# Mutating an antibody against ribosomal protein eL30

The target was eL30, a protein of the large ribosomal subunit from Euryarchaeota. The antibody's site on it spanned a strand edge, neighbouring helices and a loop.

Target sequence: MDVNREIKRTVDTGKVILGTNKSINSLKTGNAKMIIYTQNCPKSIKEDILYYSKISSIPILEFGGTSLELGTVCGKPFLVSVMAVMSPGESNILSGGKVYGN

Starting antibody Fv: VH: QVQLVQSGAEVKKPGASVKVSCKASGYNIRDESTNWVRQATGQGLEWMGGMYALYGLTGYAQKFQGRVTMTTNTAISTAYMELSSLRSEDTAVYYCVRGIYRDTGDQDENYFDPWGQGTLVTVSS VL: QSVLTQPPSASGTPGQRVTISCSGSSSNIEINDVSWYQQLPGTAPKLLIYSNNKRPSGVPDRFSGSKSGTSASLAIGGLQSEDEADYYCAADDSSGSTAVVFGGGTRLTVL

This is the structural model for those sequences.
Amino acid sequence: MDVNREIKRTVDTGKVILGTNKSINSLKTGNAKMIIYTQNCPKSIKEDILYYSKISSIPILEFGGTSLELGTVCGKPFLVSVMAVMSPGESNILSGGKVYGN
Amino acid sequence: QVQLVQSGAEVKKPGASVKVSCKASGYNIRDESTNWVRQATGQGLEWMGGMYALYGLTGYAQKFQGRVTMTTNTAISTAYMELSSLRSEDTAVYYCVRGIYRDTGDQDENYFDPWGQGTLVTVSS
Amino acid sequence: QSVLTQPPSASGTPGQRVTISCSGSSSNIEINDVSWYQQLPGTAPKLLIYSNNKRPSGVPDRFSGSKSGTSASLAIGGLQSEDEADYYCAADDSSGSTAVVFGGGTRLTVL
């Protein structure tokens, strides 16, 4: 799977939330289909994502780059550290996720 | 005091290009995104795109993809929006605006403040 | 036509409370924060509300925002003549290629 292409396709044809607090809230409420976070995402935020992913059985994906690279992939004029997939649209992004600790 | 000051009004013919400048003061233009929003006479606001100069990030609304270029010269604290292949429906006031995006602390922030005074671009034959 | 729907006009008398609605969808207002902008006649827009209900410094506390489901609302209490302006809501849109969407605007008249 080309993760960058599938993320871009998700942004273009699906529904996403961009932003750490809103994405984690969607994870806590069980509304997200997947959480994607960057390698340079703060450790405390990664720990929260892993914890709530396990509780909610919502898959997560560590993006293989920085928040700058994810912002570029999303086509946005800002950095993106955490995002939530609410609908994959035409992408195959959901097949790339993992519920950590299973 | 943070402010954005834009270049003066322009009159263009269909098919031409226009380049509007936006000078920032009171903050480092490289550290925040600069966005462009237009407003046709008597109409609403339309986001065109933005640029985060520190990292060279751009995002353009699909409607303008291929016709718009946003750049920044950080040495003179000035952002630019160039729109090509102008047509009469491009007649509007063009605003530059600082985009605030914060993904920190307890809250995400995503809003526009401050706005430039606007630049009227008239496209007529 | 705008993705976010606002009534085209609203009116009130000094001292009254007025509410301006902004109707969106599950791809914008429901999942993304709403901001509000005031545009006085002949001037650029000015930030009035961000993060659904927060006021920047210098905005009087008679302006308040709220959000429920796919709708947002701006309330103006203690209406004053200087509040006569156009008001726009805005939110990110998480579907398709448009990144930021604005409401069509509401012209508030103070009688």
């Amino acid at each position: 799977m080309d993760v960058n292409r599938e993320i871009k396709r998700t942004v273009d044809t699906g529904k996403v939330i961009l932003g750490t607090n809103k994405s984690i809230n969607s994870l806590k409420t069980g509304n997200a289909k997947m959480i994607i976070y960057t390698q340079n995402c703060p450790k405390s935020i990664k720990e929260d994502i892993l914890y709530y992913s396990k509780i909610s059985s919502i898959p997560i994906l560590e993006f293989g780059g920085t928040s700058l690279e994810l912002g570029t992939v999303c086509g946005k004029p800002f950095l993106v550290s955490v995002m939530a997939v609410m609908s994959p649209g035409e992408s195959n992004i959901l097949s790339g996720g993992k519920v950590y600790g299973n | 005091q943070v402010q954005l000051v834009q270049s003066g009004a322009e009159v263009k013919k269909p098919g031409a290009s226009v380049k509007v400048s936006c000078k920032a003061s009171g903050y480092n233009i490289r550290d925040e995104s600069t966005n462009w929003v237009r407003q046709a006479t008597g109409q609403g606001l339309e986001w065109m795109g933005g640029m985060y100069a520190l990292y060279g990030l751009t995002g353009y609304a699909q409607k303008f993809q291929g016709r718009v270029t946003m750049t920044t010269n950080t040495a003179i604290s000035t952002a630019y929006m160039e729109l090509s292949s102008l047509r009469s429906e491009d007649t509007a006031v063009y605003y530059c605006v600082r985009g605030i995006y914060r993904d920190t602390g307890d809250q995400d922030e995503n809003y526009f403040d401050p706005w430039g005074q606007g630049t009227l671009v008239t496209v007529s034959s | 036509q705008s993705v976010l729907t606002q009534p085209p006009s609203a009116s009130g008398t000094p001292g009254q409370r007025v509410t301006i609605s902004c109707s969106g969808s599950s791809s914008n207002i429901e999942i993304n924060d709403v901001s509000w902008y005031q545009q006085l006649p002949g001037t650029a827009p000015k930030l009035l509300i961000y993060s659904n209900n927060k006021r920047p410094s210098g905005v009087p506390d008679r302006f308040s925002g709220s959000k429920s489901g796919t709708s947002a609302s701006l309330a103006i209490g203690g209406l004053q003549s200087e509040d006569e302006a156009d008001y726009y809501c805005a939110a990110d849109d998480s579907s398709g290629s448009t990144a930021v969407v604005f409401g069509g605007g509401t012209r508030l008249t103070v009688l």

Antibody residues carry H: (heavy) or L: (light), and target residues have no prefix. Numbering runs sequentially along each chain. All structures and binding outcomes came from prediction, not measurement. Each design was compared with its parent, the best design so far, and replaced it only by scoring above it.

## H:Y55->S, H:G105->I and L:S27->A

H:Y55 rested on L68 and L79, the H:G105 backbone hydrogen-bonded to N21, and L:S27 touched K15. The design scored about level with the parent.

Isoleucine reached I45, but serine kept only L68 and alanine hardly met K15. Gains and losses may have cancelled.

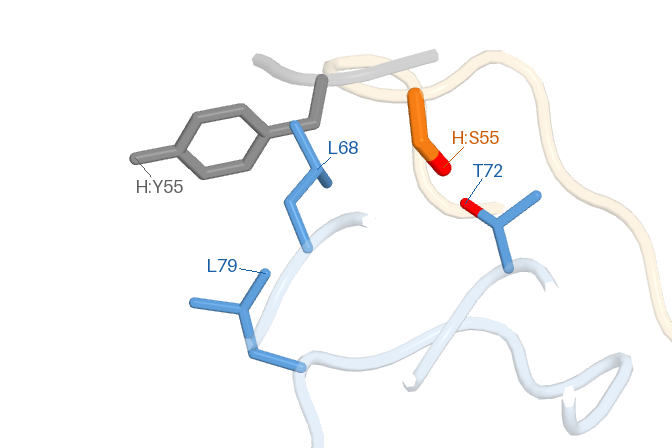
H:Y55->S beside L68, T72 and L79, with the old side chain gray, the new one orange and target residues blue. Here and below, any dashes link polar atoms that lie close in one sampled model; the text goes by what most predictions agree on, which may be fewer bonds.

## H:L57->H and H:Y101->E

H:L57 lay against L68, T72, P77 and F78, and H:Y101 also met F78. This pair scored below the parent.

The antibody could not be placed reliably. Polar replacements probably suited this largely hydrophobic patch poorly.

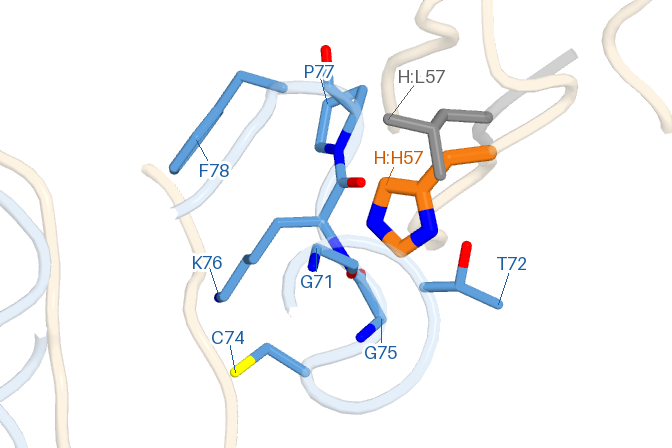
H:L57->H laid onto the parent's pose, near T72, P77 and F78.

## H:Y52->H and H:G105->Y

H:Y52 leaned on L79, while H:G105 offered only its backbone bond to N21. Scoring far above the parent, this design took its place.

H:Y105 kept that bond, covered I24 and I45, and hydrogen-bonded to D48. Histidine only grazed P77, and H:L57 picked up L79. Filling the space beside glycine plausibly helped, though neither mutation was tested alone.

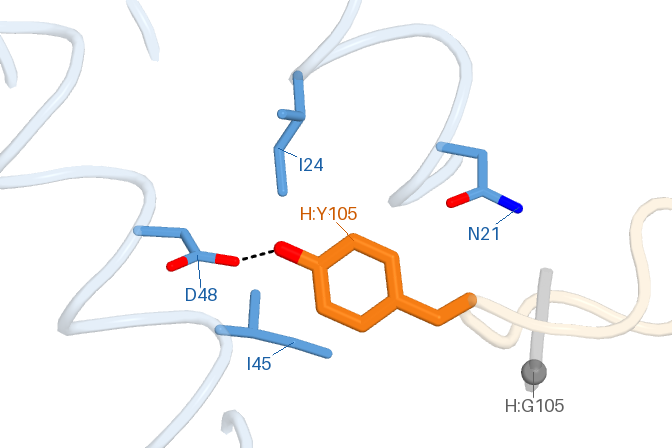
H:G105->Y among N21, I24, I45 and D48.

## H:Y101->A and L:S26->R

H:Y101 contacted F78, and L:S26 hydrogen-bonded to K15. The result fell far below the parent.

Alanine still reached F78 but presumably buried less of it. Arginine found no lasting contact, perhaps repelled by K15.

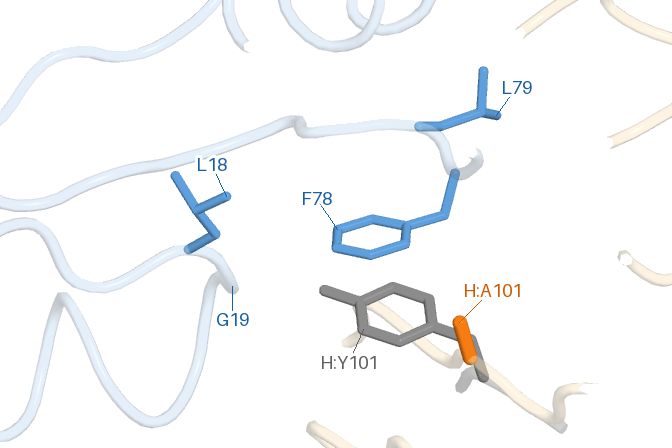
H:Y101->A near G19, F78 and L79.

## H:L57->K and H:D103->E

H:L57 sat in the hydrophobic patch, while H:D103 lay against G19 and hydrogen-bonded to T20's backbone and side chain. The design scored far below the parent.

No dependable pose emerged. Burying lysine's charge could be costly, and the longer glutamate might overshoot T20.

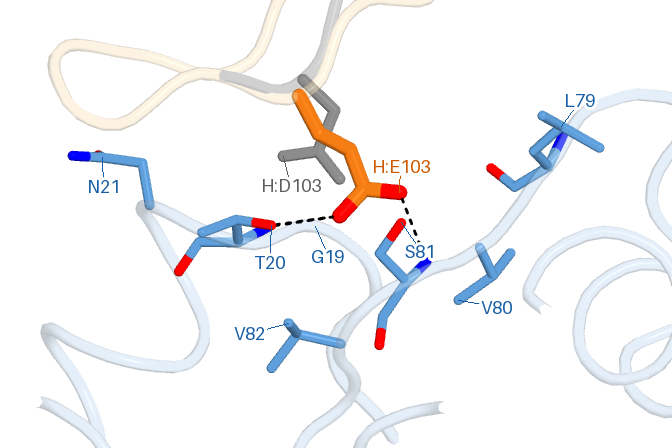
H:D103->E near G19, T20 and N21.

## H:L57->K and H:D108->Y

Here the same leucine changed alongside H:D108, which touched N21 and formed a salt bridge with K22. Together they scored far below the parent.

Placement was again uncertain. The shared lysine was a suspect, but removing the acid beside K22 may also have hurt.

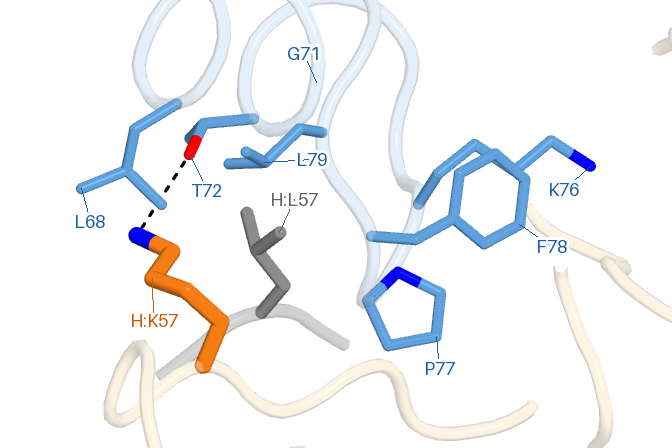
H:L57->K among L68, T72, P77, F78 and L79.

## H:T58->E and H:Y105->R

H:T58 skimmed G75, K76 and P77, while H:Y105 engaged N21, I24, I45 and D48. This design scored above the parent and was carried forward.

Arginine retained the N21 backbone bond, hydrogen-bonded to S44 and formed a salt bridge with D48. Glutamate stayed peripheral, making the new charge pair the likelier explanation.

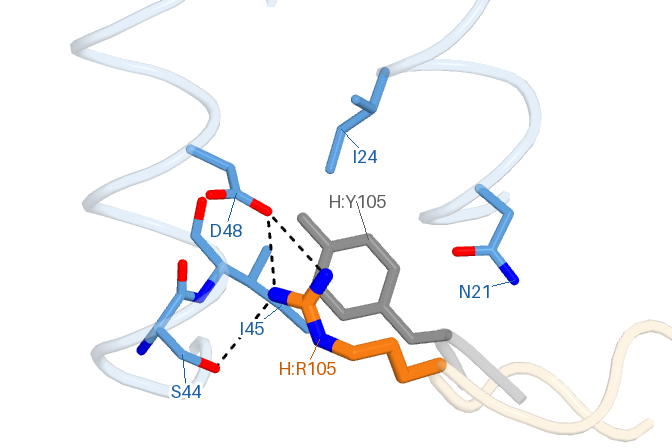
H:Y105->R with N21, S44, I45 and D48.

## L:D92->E, L:S94->A and L:A99->V

L:D92 had no consistent partner, L:S94 hydrogen-bonded to V16's backbone, and L:A99 brushed K76. The trio scored above the parent, and all were kept.

The longer glutamate reached K22 for a salt bridge, although L:D33 lost its own. Alanine touched K15 and preserved the backbone pairing with V16, while valine met P77 and F78. Both reach and added nonpolar contact may have contributed.

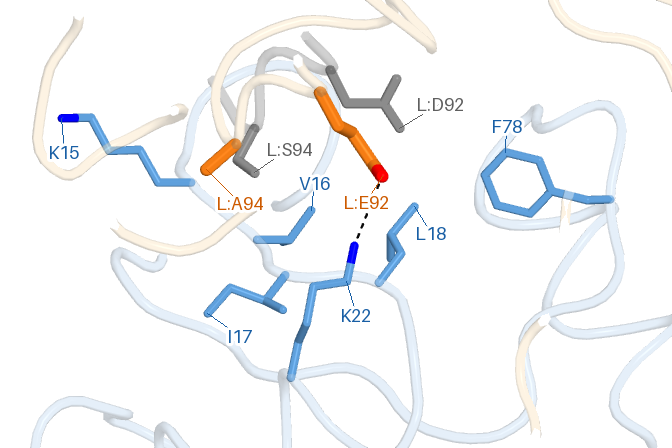
L:S94->A and L:D92->E near K15, V16 and K22.

## H:Y101->K and H:T104->E

H:Y101 rested on F78, and the H:T104 backbone bonded to N21. The pair landed far below the parent.

The antibody shifted. Lysine had no stable contact, glutamate hydrogen-bonded to S67 and S81, and H:D103 lost G19 and T20. The new bonds apparently could not replace the old ones.

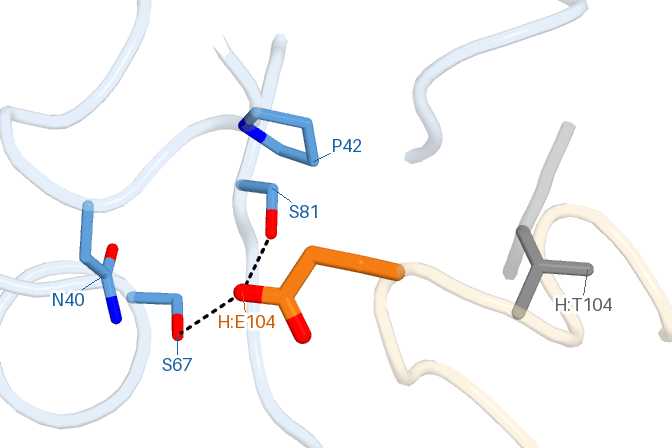
H:T104->E near N40, P42, S67 and S81.

## H:S33->T and L:S27->R

H:S33 grazed P77, while L:S27 hydrogen-bonded to K15. This design scored below the parent.

Threonine settled against P77 and arginine bonded to G14's backbone. However, L:A94 lost its pairing with V16 and L:E92 its bridge to K22, which may have outweighed those additions.

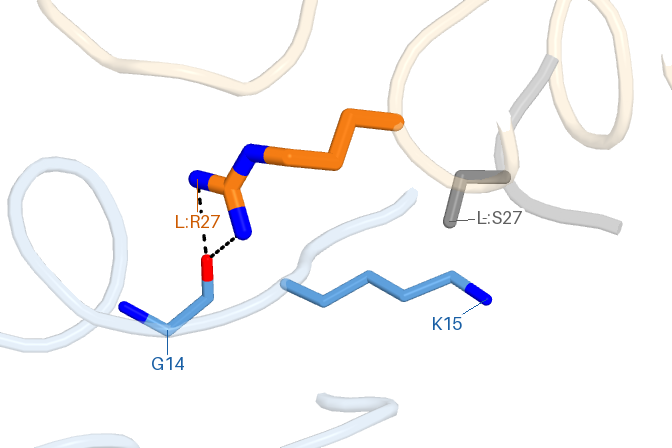
L:S27->R beside G14 and K15.

## H:N110->L and L:N32->L

H:N110 lacked a regular target contact, and L:N32 hydrogen-bonded to K22. The design scored above the parent and succeeded it.

L:L32 nestled against I17 and K22, whereas H:L110 only brushed F78. Leucine plausibly suited I17 and lysine's hydrocarbon stem. A new hydrogen bond from H:Y101 to L79's backbone may also have helped.

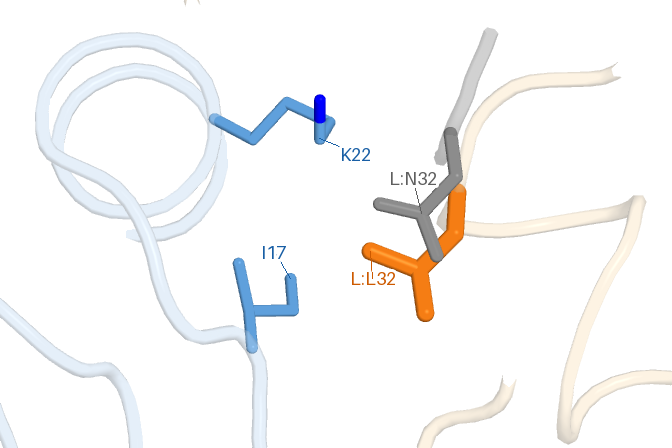
L:N32->L beside I17 and K22.

## H:G59->E and L:L32->M

H:G59 lay at the fringe of G75, K76 and P77, and L:L32 covered I17 and K22. The combination came in far below the parent.

Glutamate gained a salt bridge with K76, and methionine kept leucine's partners. L:E92 lost its K22 bridge, but the contacts did not readily explain so large a drop.

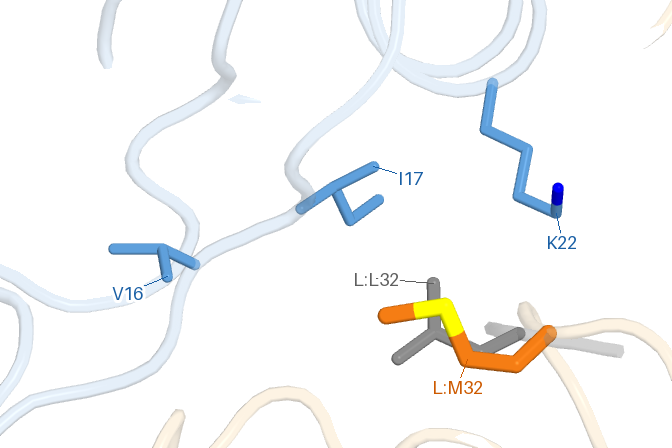
L:L32->M near V16, I17 and K22.

## H:G50->F, H:R105->S and L:I31->F

H:G50 scarcely met P77 and L:I31 touched I17. H:R105 engaged N21, I24, I45 and D48, close to the like-charged K28. The design scored far below the parent.

H:F50 reached K76 and P77, and L:F31 added target residues N31 and M86. Serine merely grazed N21, and H:L57 lost part of its patch. Losing arginine's reach and crowding by the rings were both possible causes.

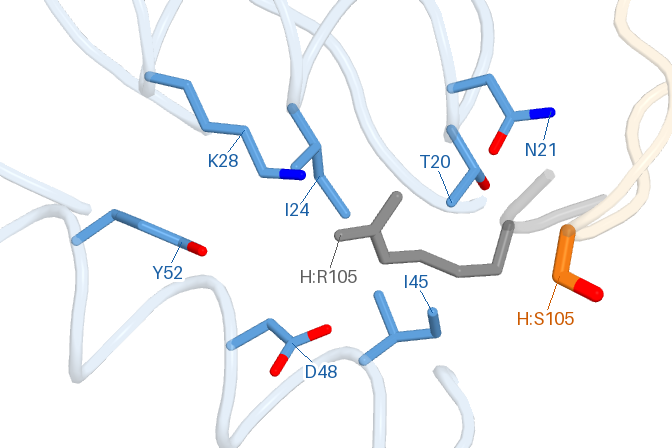
H:R105->S among N21, I24, K28, I45 and D48.

## L:S26->K and L:L32->I

L:S26 lightly touched K15, while L:L32 lay against I17 and K22. These mutations scored below the parent.

The new lysine's backbone bonded to K15, but isoleucine hardly reached I17 or K22. Its branching nearer the backbone may have fitted less well.

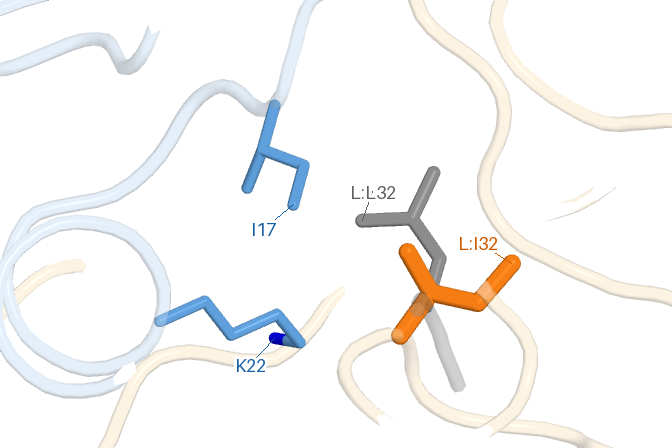
L:L32->I beside I17 and K22.

## H:D103->H and L:G96->A

H:D103 held G19 and T20, and L:G96 paired backbone to backbone with V11. The result ranked below the parent.

Histidine touched G19 and F78, and alanine met D12, but the hydrogen bonds at both positions disappeared, as did salt bridges to K22. Simple contact seemed a poor substitute for those polar interactions.

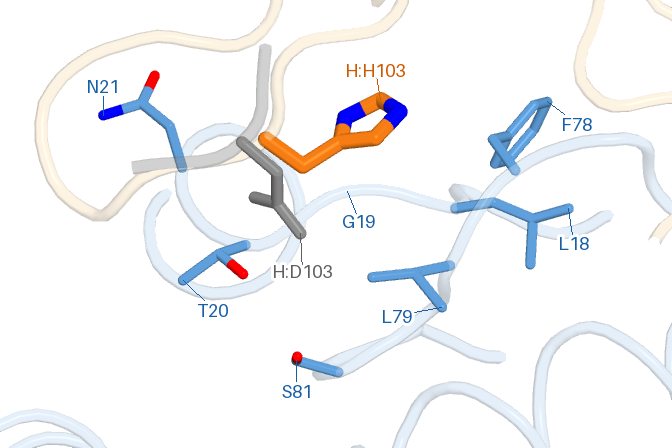
H:D103->H near G19, T20 and F78.

## H:L57->P and H:Y101->A

H:L57 spanned L68, G71, T72 and P77 through L79. H:Y101 contacted F78 and bonded to L79's backbone. The design scored far below the parent.

Proline made no persistent contact, and alanine kept F78 without the hydrogen bond. Both changes probably weakened the predicted hold on this patch.

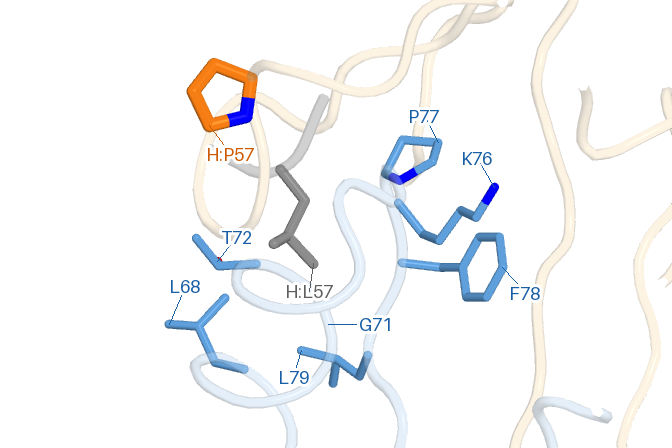
H:L57->P among L68, T72, P77, F78 and L79.

## What the predictions favor

The best design came from H:N110->L and L:N32->L. It also carried H:Y52->H, H:T58->E, H:G105->R, L:D92->E, L:S94->A and L:A99->V. It scored far above the start, with a confidently predicted interface.

Final sequence: VH: QVQLVQSGAEVKKPGASVKVSCKASGYNIRDESTNWVRQATGQGLEWMGGMHALYGLEGYAQKFQGRVTMTTNTAISTAYMELSSLRSEDTAVYYCVRGIYRDTRDQDELYFDPWGQGTLVTVSS VL: QSVLTQPPSASGTPGQRVTISCSGSSSNIEILDVSWYQQLPGTAPKLLIYSNNKRPSGVPDRFSGSKSGTSASLAIGGLQSEDEADYYCAAEDASGSTVVVFGGGTRLTVL

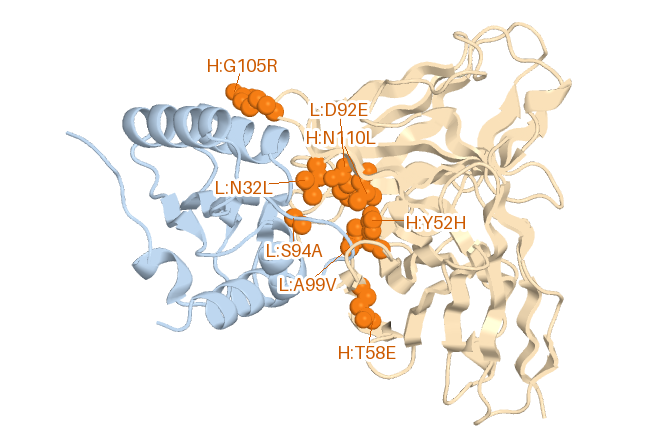
The final complex, with the target pale blue, the antibody pale orange and side chains that differ from the start as orange spheres.

Because mutations always came in groups, individual preferences remain inferences. On the hydrophobic patch around L68 and P77 through L79, the predictions favor leucine at H:57, tyrosine at H:101 and valine at L:99. At H:105 they favor a long side chain that crosses I24 and I45 and donates a bond to D48, such as arginine or tyrosine.

Along G19 through K22, they favor acids: aspartates at H:103 and H:108 to accept backbone hydrogen bonds, with L:D33 and L:E92 pairing with K22. Leucine at L:32 and isoleucine at L:31 cover I17, while small residues at L:94 and L:96 pair with the backbones of V16 and V11.

The predictions discourage polar residues or proline at H:57, small or charged residues at H:101, and replacing H:D103. They also warn against treating methionine or isoleucine as equivalent to L:L32, or adding peripheral contacts at the expense of established hydrogen bonds and salt bridges.